# Substitutions in a minibinder against a CopG domain protein

The target was a ribbon-helix-helix CopG domain-containing protein from Alphaproteobacteria, possibly a single domain of it. Its binding site was largely helical, with some strand residues, and mixed hydrophobic side chains with polar and charged ones.

Target sequence: MSKAADPAEKNRLYRARLRAKGGEEVLFQLPRETVELIDELKQRHGLRSRSQALLQLIEHGRATAQQMT

Starting minibinder, 88 residues: SNPLSPAAYSAEMSRIVAHILVQAVLNGNDDIFREFFQAYSQNIRVLELLIAGLEERLKTADGEKAKRIRKYIRLVRESLREVRRRLQ

Predicted complex (target, then binder):
Amino acid sequence: MSKAADPAEKNRLYRARLRAKGGEEVLFQLPRETVELIDELKQRHGLRSRSQALLQLIEHGRATAQQMT
Amino acid sequence: SNPLSPAAYSAEMSRIVAHILVQAVLNGNDDIFREFFQAYSQNIRVLELLIAGLEERLKTADGEKAKRIRKYIRLVRESLREVRRRLQ
């Protein structure tokens, strides 16, 4: 039984972290150019996964919005 | 601007978020759109990039896809107008 990770399999990992609060996974795909930018953000912040980078984008946006008074 | 400046870093993040939002509209991923839009609905640059991206995709869309794109453009333009009013 093999669960070898190829590029298509790695792209499916994005959905798990974005839906952790609801306990569901949602399939979504991003263009290659967007994934490359997410990988740059991931590397710059020392994050382990693309899902962590996406969640950090969400948290950054929320924190920035609350500081605008 | 410098690649190391906070302004350059914020511009890259804005482009990534706007691109994610455009793709969410095109693919019908309403939950993903809601999560990112809620986080960035007060960010004028993200809203402007999102409108521009949707308008570009509208040029080659027809039928129900075009109708969906126009609906989201109106929603985002309303949000942008409201944010600009609150920042005056």
């Amino acid at each position: 039984m093999s669960k070898a990770a190829d590029p298509a399999e790695k792209n499916r990992l994005y959905r798990a972290r974005l839906r952790a609060k609801g306990g569901e996974e949602v399939l979504f795909q991003l263009p290659r150019e967007t994934v490359e930018l997410i990988d740059e953000l991931k590397q710059r912040h020392g994050l382990r996964s693309r899902s962590q980078a996406l969640l950090q984008l969400i948290e950054h946006g929320r924190a920035t919005a609350q500081q605008m008074t | 601007s410098n690649p190391l400046s906070p302004a350059a870093y914020s511009a890259e993040m804005s482009r990534i978020v706007a691109h994610i939002l455009v793709q969410a509209v095109l693919n019908g991923n309403d939950d993903i759109f809601r999560e990112f839009f809620q986080a960035y609905s007060q960010n004028i640059r993200v809203l402007e990039l999102l409108i521009a991206g949707l308008e570009e995709r509208l040029k080659t869309a027809d039928g129900e896809k075009a109708k969906r794109i126009r609906k989201y453009i109106r929603l985002v333009r309303e949000s942008l107008r409201e944010v600009r009013r609150r920042l005056q």

All structures and binding effects described here were computed rather than measured. Each candidate was built from, and compared with, the best design so far.

## Glu12Leu

What Glu12Leu produced was far tighter predicted binding. In the binder's first helix, Glu12 had sat near the like charge of target Glu40. Leucine instead packed against target Leu37, Glu40 and Leu41, probably both relieving repulsion and covering hydrophobic surface. The substitution was carried forward.

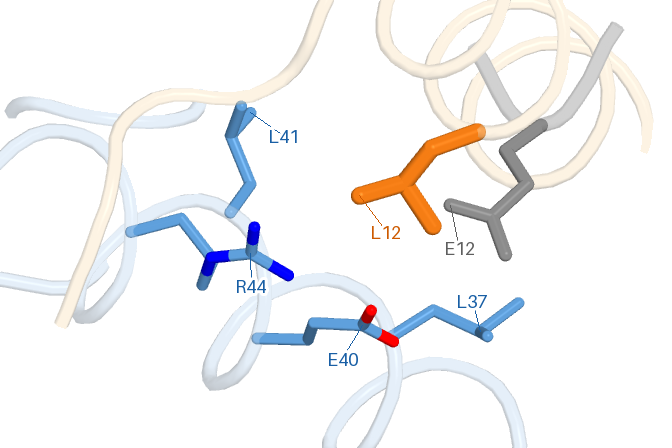
Glu12Leu, with the old side chain in gray, the new one in orange, and target Leu37, Glu40, Leu41 and Arg44 in blue. These views use one predicted model apiece and draw its polar contacts as dashes; the discussion ignores those that don't recur across predictions.

## Gln23Arg/Glu35Ile/Gln42Asn

The short version for Gln23Arg/Glu35Ile/Gln42Asn: worse predicted binding. Binder positions 23 and 42 still met target Pro31 and Met68, respectively. Position 35 kept target Ile58 but lost Leu18 and a salt bridge to Arg62. No single substitution could be blamed, and none was kept.

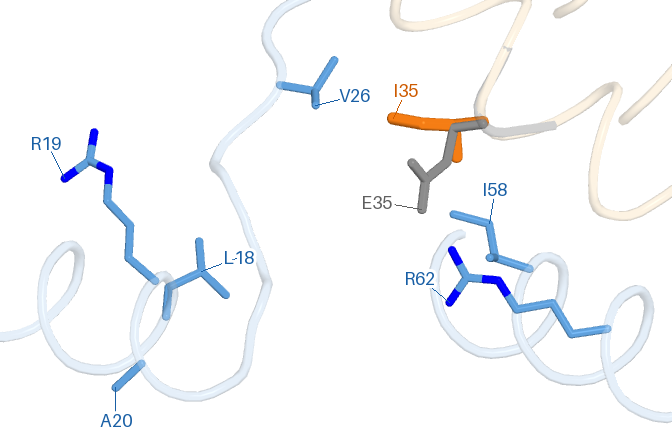
Glu35Ile with target Leu18, Ile58 and Arg62.

## Met13Ala

Our calculations indicated that Met13Ala favored complex formation. In the first helix, methionine had rested on target Leu57 and His60, whereas alanine only grazed Leu57. Binder Leu4 gained a backbone hydrogen bond to target His45, and binder Tyr9 reached target Gln56, so the smaller residue may have let its neighbors settle. Ala13 was retained.

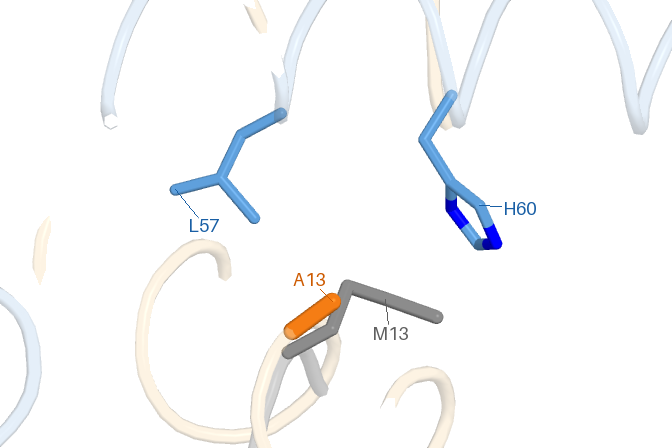
Met13Ala with target Leu57 and His60.

## Arg34Glu

For Arg34Glu, the model expected binding to hold. Neither side chain made lasting target contact from this second-helix position, which may explain why reversing the charge mattered little. A salt bridge appeared between binder Asp31 and target Lys21, without evident benefit. Arg34 stayed.

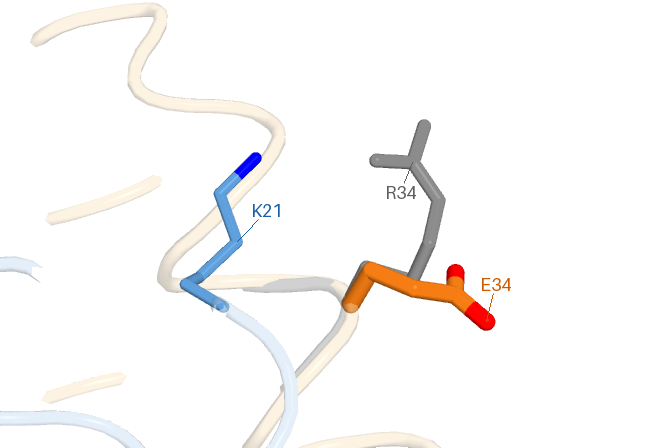
Arg34Glu with target Lys21.

## Ala39Phe

What Ala39Phe produced was essentially unaltered predicted binding. In the second helix, alanine had touched target Gly61, and the ring added Ile58 and Arg62. Binder Glu35 lost its salt bridge to target Arg62, perhaps offsetting the extra packing. Ala39 remained.

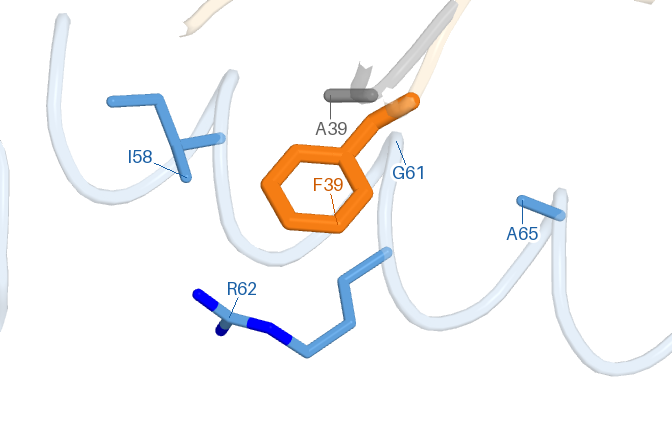
Ala39Phe with target Ile58, Gly61 and Arg62.

## Asn2Glu/Pro3Gln/Phe36Ala

The short version for Asn2Glu/Pro3Gln/Phe36Ala: binding was expected to worsen. In the binder's opening loop, Glu2 preserved the backbone hydrogen bond to target Arg44, and Gln3 packed against target His45. In the second helix, Phe36 had covered target Leu18 and Ile58, while alanine scarcely reached Ile58. That lost packing was a plausible cause, though not isolated. The candidate was dropped.

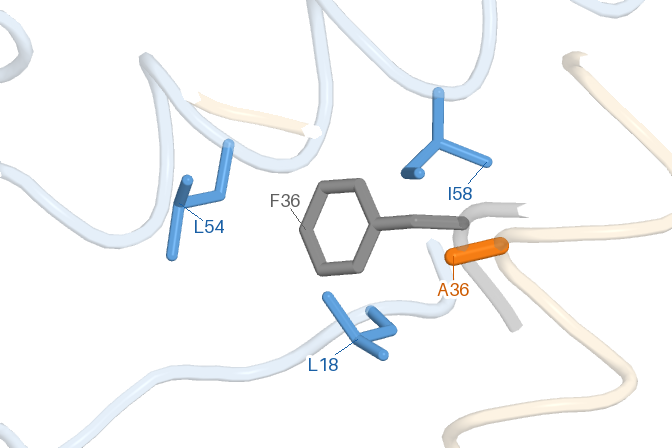
Phe36Ala with target Leu18, Leu54 and Ile58.

## Glu35Ile

Our calculations indicated that Glu35Ile alone was roughly neutral toward complex formation. Glutamate had touched target Leu18 and paired with Arg62, whereas isoleucine lay against target Ile58. Hydrophobic packing apparently compensated for the salt bridge, and the best design so far was unchanged.

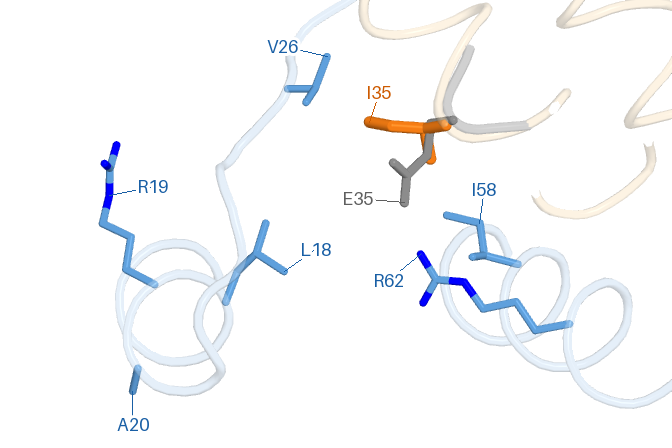
Glu35Ile with target Leu18, Ile58 and Arg62.

## His19Tyr

For His19Tyr, the model expected binding to stay about level. Tyrosine kept this first-helix position against target Thr34 but lost histidine's hydrogen bond to it. Other contacts shifted, with binder Gln23 moving from target Pro31 to Gln29. The hydrogen bond seemed dispensable when a ring remained. His19 was kept.

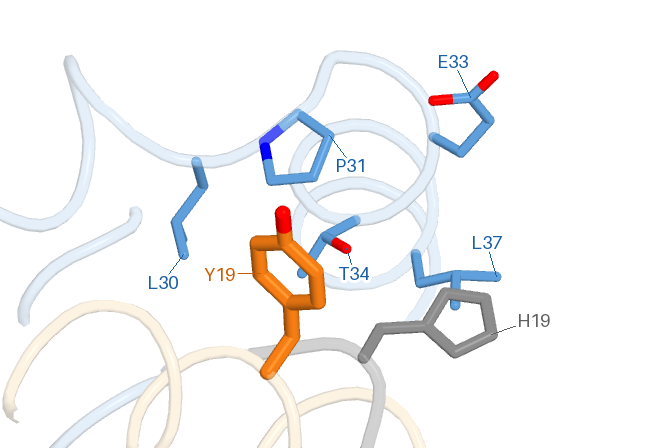
His19Tyr with target Pro31, Glu33 and Thr34.

## Asn27Glu/Asp31Glu/Glu35Ile

What Asn27Glu/Asp31Glu/Glu35Ile produced was tighter predicted binding. Binder Glu27 only brushed target Leu13 and Gln29. In the second helix, Glu31 reached target Val26, where aspartate had made no stable contact, and Ile35 packed against target Leu18 and Ile58 without the former salt bridge. Since Glu35Ile alone had been neutral, the gain probably required at least one of the other substitutions. All three were carried forward.

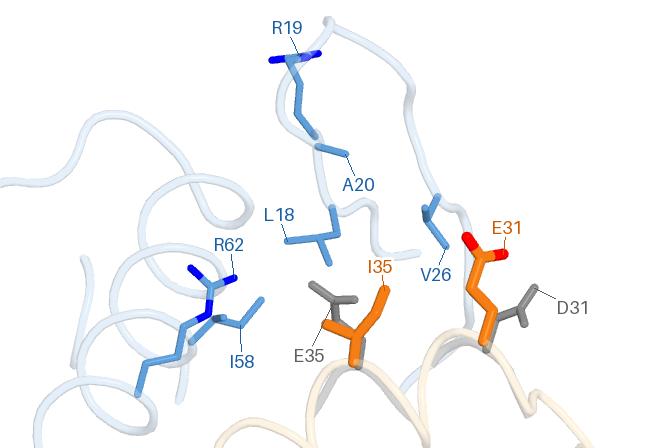
Glu35Ile and Asp31Glu with target Leu18, Val26, Ile58 and Arg62.

## Tyr9Asn/His19Ala/Phe36Trp

The short version for Tyr9Asn/His19Ala/Phe36Trp: far worse predicted binding. In the first helix, Tyr9 had nestled among target Leu41, His45, Gln56 and His60, hydrogen bonding to Gln56. Asparagine offered only a hydrogen bond to target Arg44, and the binder's opening loop lost contacts. Ala19 gave up target Glu33 and the hydrogen bond to Thr34, while Trp36 added target Leu57. Removing the tyrosine ring may have mattered most, but it was not tested separately. The candidate was discarded.

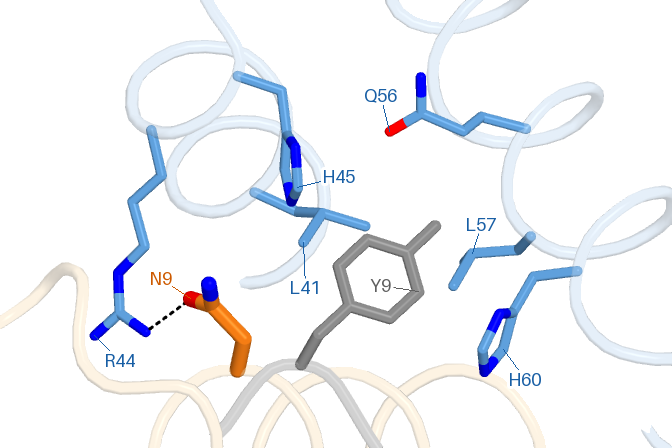
Tyr9Asn with target Leu41, Arg44, His45, Gln56 and His60.

## Glu31Asp

Our calculations indicated that Glu31Asp disfavored complex formation. This reversion preserved the charge but shortened the side chain by one methylene, and the contact with target Val26 disappeared. Reach therefore seemed important here, supporting a contribution from Glu31 to the earlier gain. Glutamate stayed.

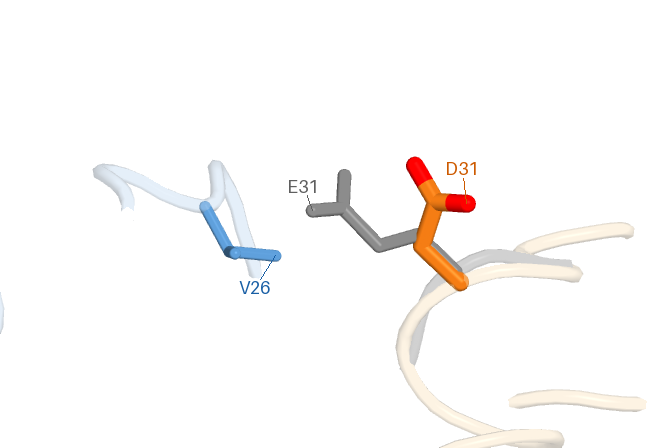
Glu31Asp with target Val26.

## Ile16Met/Phe36Glu/Ala39Asn

For Ile16Met/Phe36Glu/Ala39Asn, the model expected binding to fall steeply. Binder Ile16 had contacted target Leu37, Ile38, Leu41 and Leu57, while binder Phe36 and Ala39 together covered target Leu54, Ile58 and Gly61. The variant could not be placed reliably, leaving its contacts unknown. Charged and polar groups plausibly suited this hydrophobic surface poorly. Nothing was carried forward.

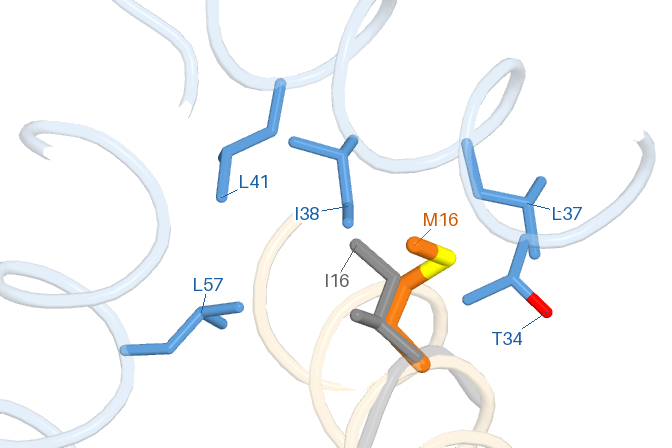
Ile16Met, with the variant laid onto the earlier design's pose, beside target Leu37, Ile38, Leu41 and Leu57.

## Tyr9Trp

What Tyr9Trp produced was weaker predicted binding. Tryptophan kept target Leu41, His45 and His60 and added Leu57, but lost both packing and hydrogen bonding with Gln56. Binder Ser1 also stopped packing against target Arg44. Tyrosine's shape and hydroxyl seemed to fit better than a larger ring, and Tyr9 remained.

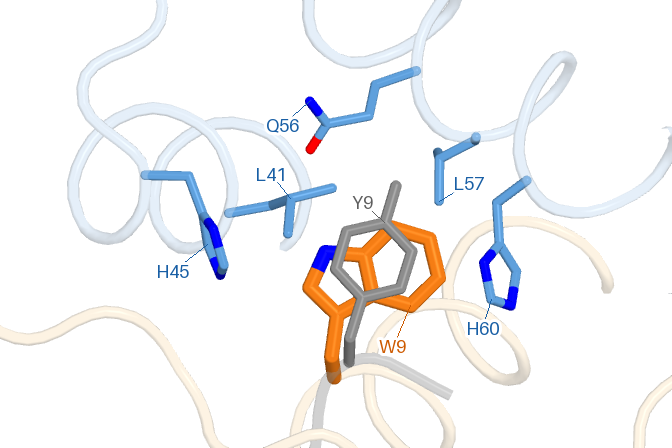
Tyr9Trp with target Leu41, His45, Gln56, Leu57 and His60.

## Leu4Thr

The short version for Leu4Thr: poorer computed binding. Threonine still lay against target Arg44 and His45, but the backbone hydrogen bond to His45 was gone. The binder's backbone bond to target Arg44 moved from Asn2 to Pro3, suggesting that the shorter, beta-branched residue had rearranged the loop. Leu4 was retained.

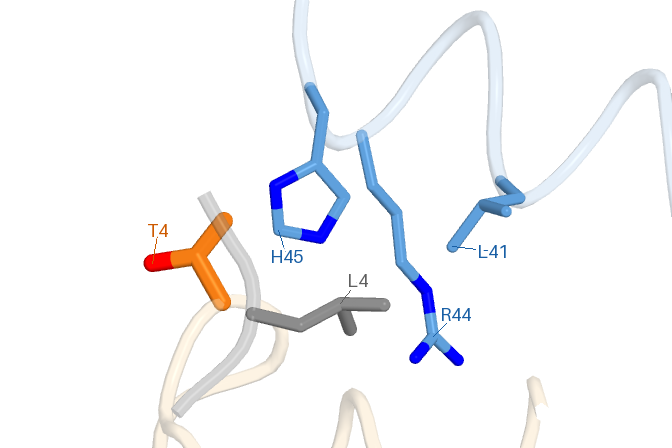
Leu4Thr with target Leu41, Arg44 and His45.

## Pro3Ala/Ile16Tyr/Leu87Arg

Our calculations indicated that Pro3Ala/Ile16Tyr/Leu87Arg strongly disfavored complex formation. Binder Tyr16 hydrogen bonded to target Glu40 but lost Ile38 and Leu57, as though too large for isoleucine's hydrophobic niche. In the fourth helix, Arg87 hardly met target Met68, where leucine had packed. Position 3 remained marginal, although its loop lost backbone hydrogen bonds to the target. The individual effects were unresolved, and the candidate was set aside.

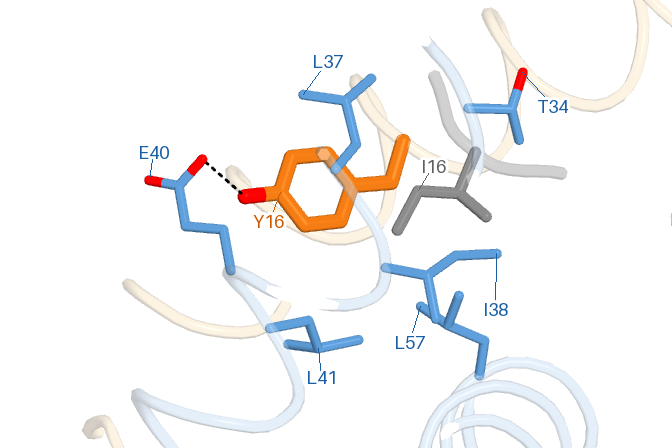
Ile16Tyr with target Leu37, Ile38, Glu40, Leu41 and Leu57.

## Pro3Ala/Glu27Gln/Arg81Glu

For Pro3Ala/Glu27Gln/Arg81Glu, the model expected binding to hold. Binder Ala3 and Gln27 formed hydrogen bonds to the target backbone at Arg44 and Gln29, respectively, while position 81 stayed off the interface. The added bonds brought no clear advantage, possibly because water competes for such groups. None of the substitutions was adopted.

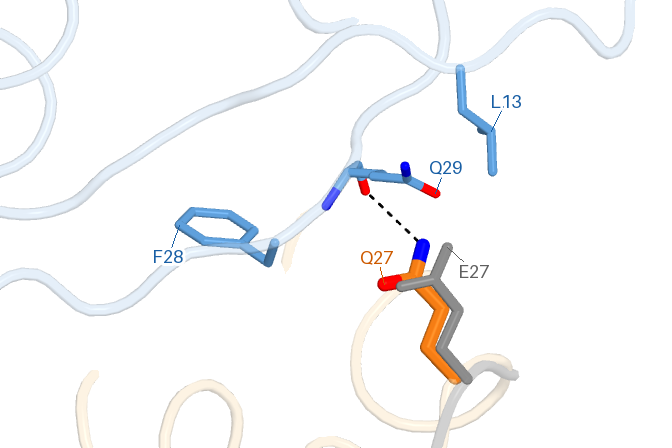
Glu27Gln with target Leu13, Phe28 and Gln29.

## Ile20Met/Glu27Tyr/Phe36Leu

What Ile20Met/Glu27Tyr/Phe36Leu produced was weaker modelled binding. In the first helix, Met20 kept target Leu30 and added Phe28 and Leu54, while Tyr27 found no consistent partner. Binder Leu36 held target Ile58 but lost Leu54, and binder Glu31 lost target Val26. Either loss could have outweighed methionine's added contacts. The candidate was not kept.

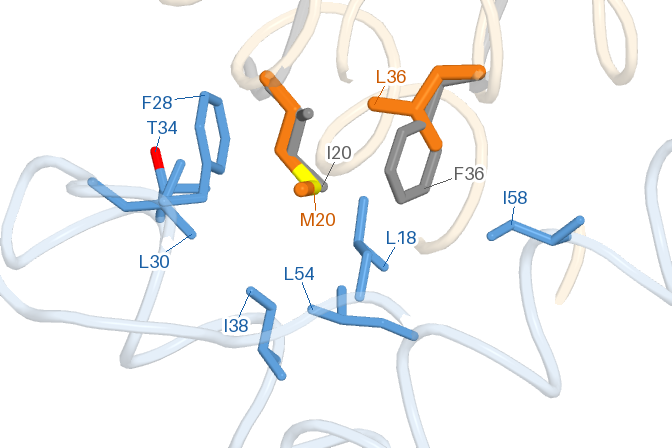
Ile20Met and Phe36Leu with target Phe28, Leu30, Leu54 and Ile58.

## Glu12Leu/Met13Ala/Asn27Glu/Asp31Glu/Glu35Ile

The best design overall combined these five substitutions. Its predicted binding was far better than that of the start, and its interface was modelled with confidence.

Final sequence: SNPLSPAAYSALASRIVAHILVQAVLEGNDEIFRIFFQAYSQNIRVLELLIAGLEERLKTADGEKAKRIRKYIRLVRESLREVRRRLQ

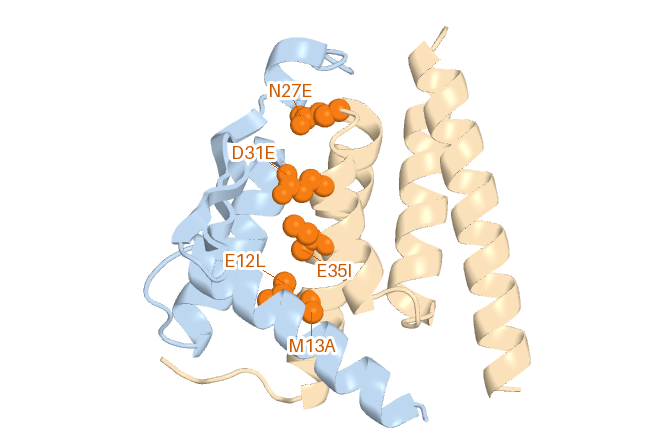
The whole final complex, with the target in pale blue, the binder in pale orange, and side chains that differ from the start as orange spheres.

In the binder's first helix, the predictions favored leucine at 12 against target Leu37 and Leu41, a small residue at 13, and tyrosine at 9, hydrogen bonded to target Gln56. Position 19 accepted either histidine or tyrosine. Leucine was preferred at 4, where the loop lay along target Arg44 and His45. In the second helix, position 31 benefited from glutamate's reach toward target Val26, while 34, 35 and 39 tolerated the single substitutions tried.

Binder Ile16 and Phe36 appeared to carry the hydrophobic center, over target Leu37, Ile38, Leu41, Leu54, Leu57 and Ile58, although both were varied only in combinations. The predictions argued against an acid at 12 beside target Glu40, a shorter acid at 31, and replacing Leu4 or Tyr9. More tentatively, they favored keeping a branched aliphatic side chain at 16 and phenylalanine at 36, avoiding a bulky ring at the former and a small or charged residue at the latter.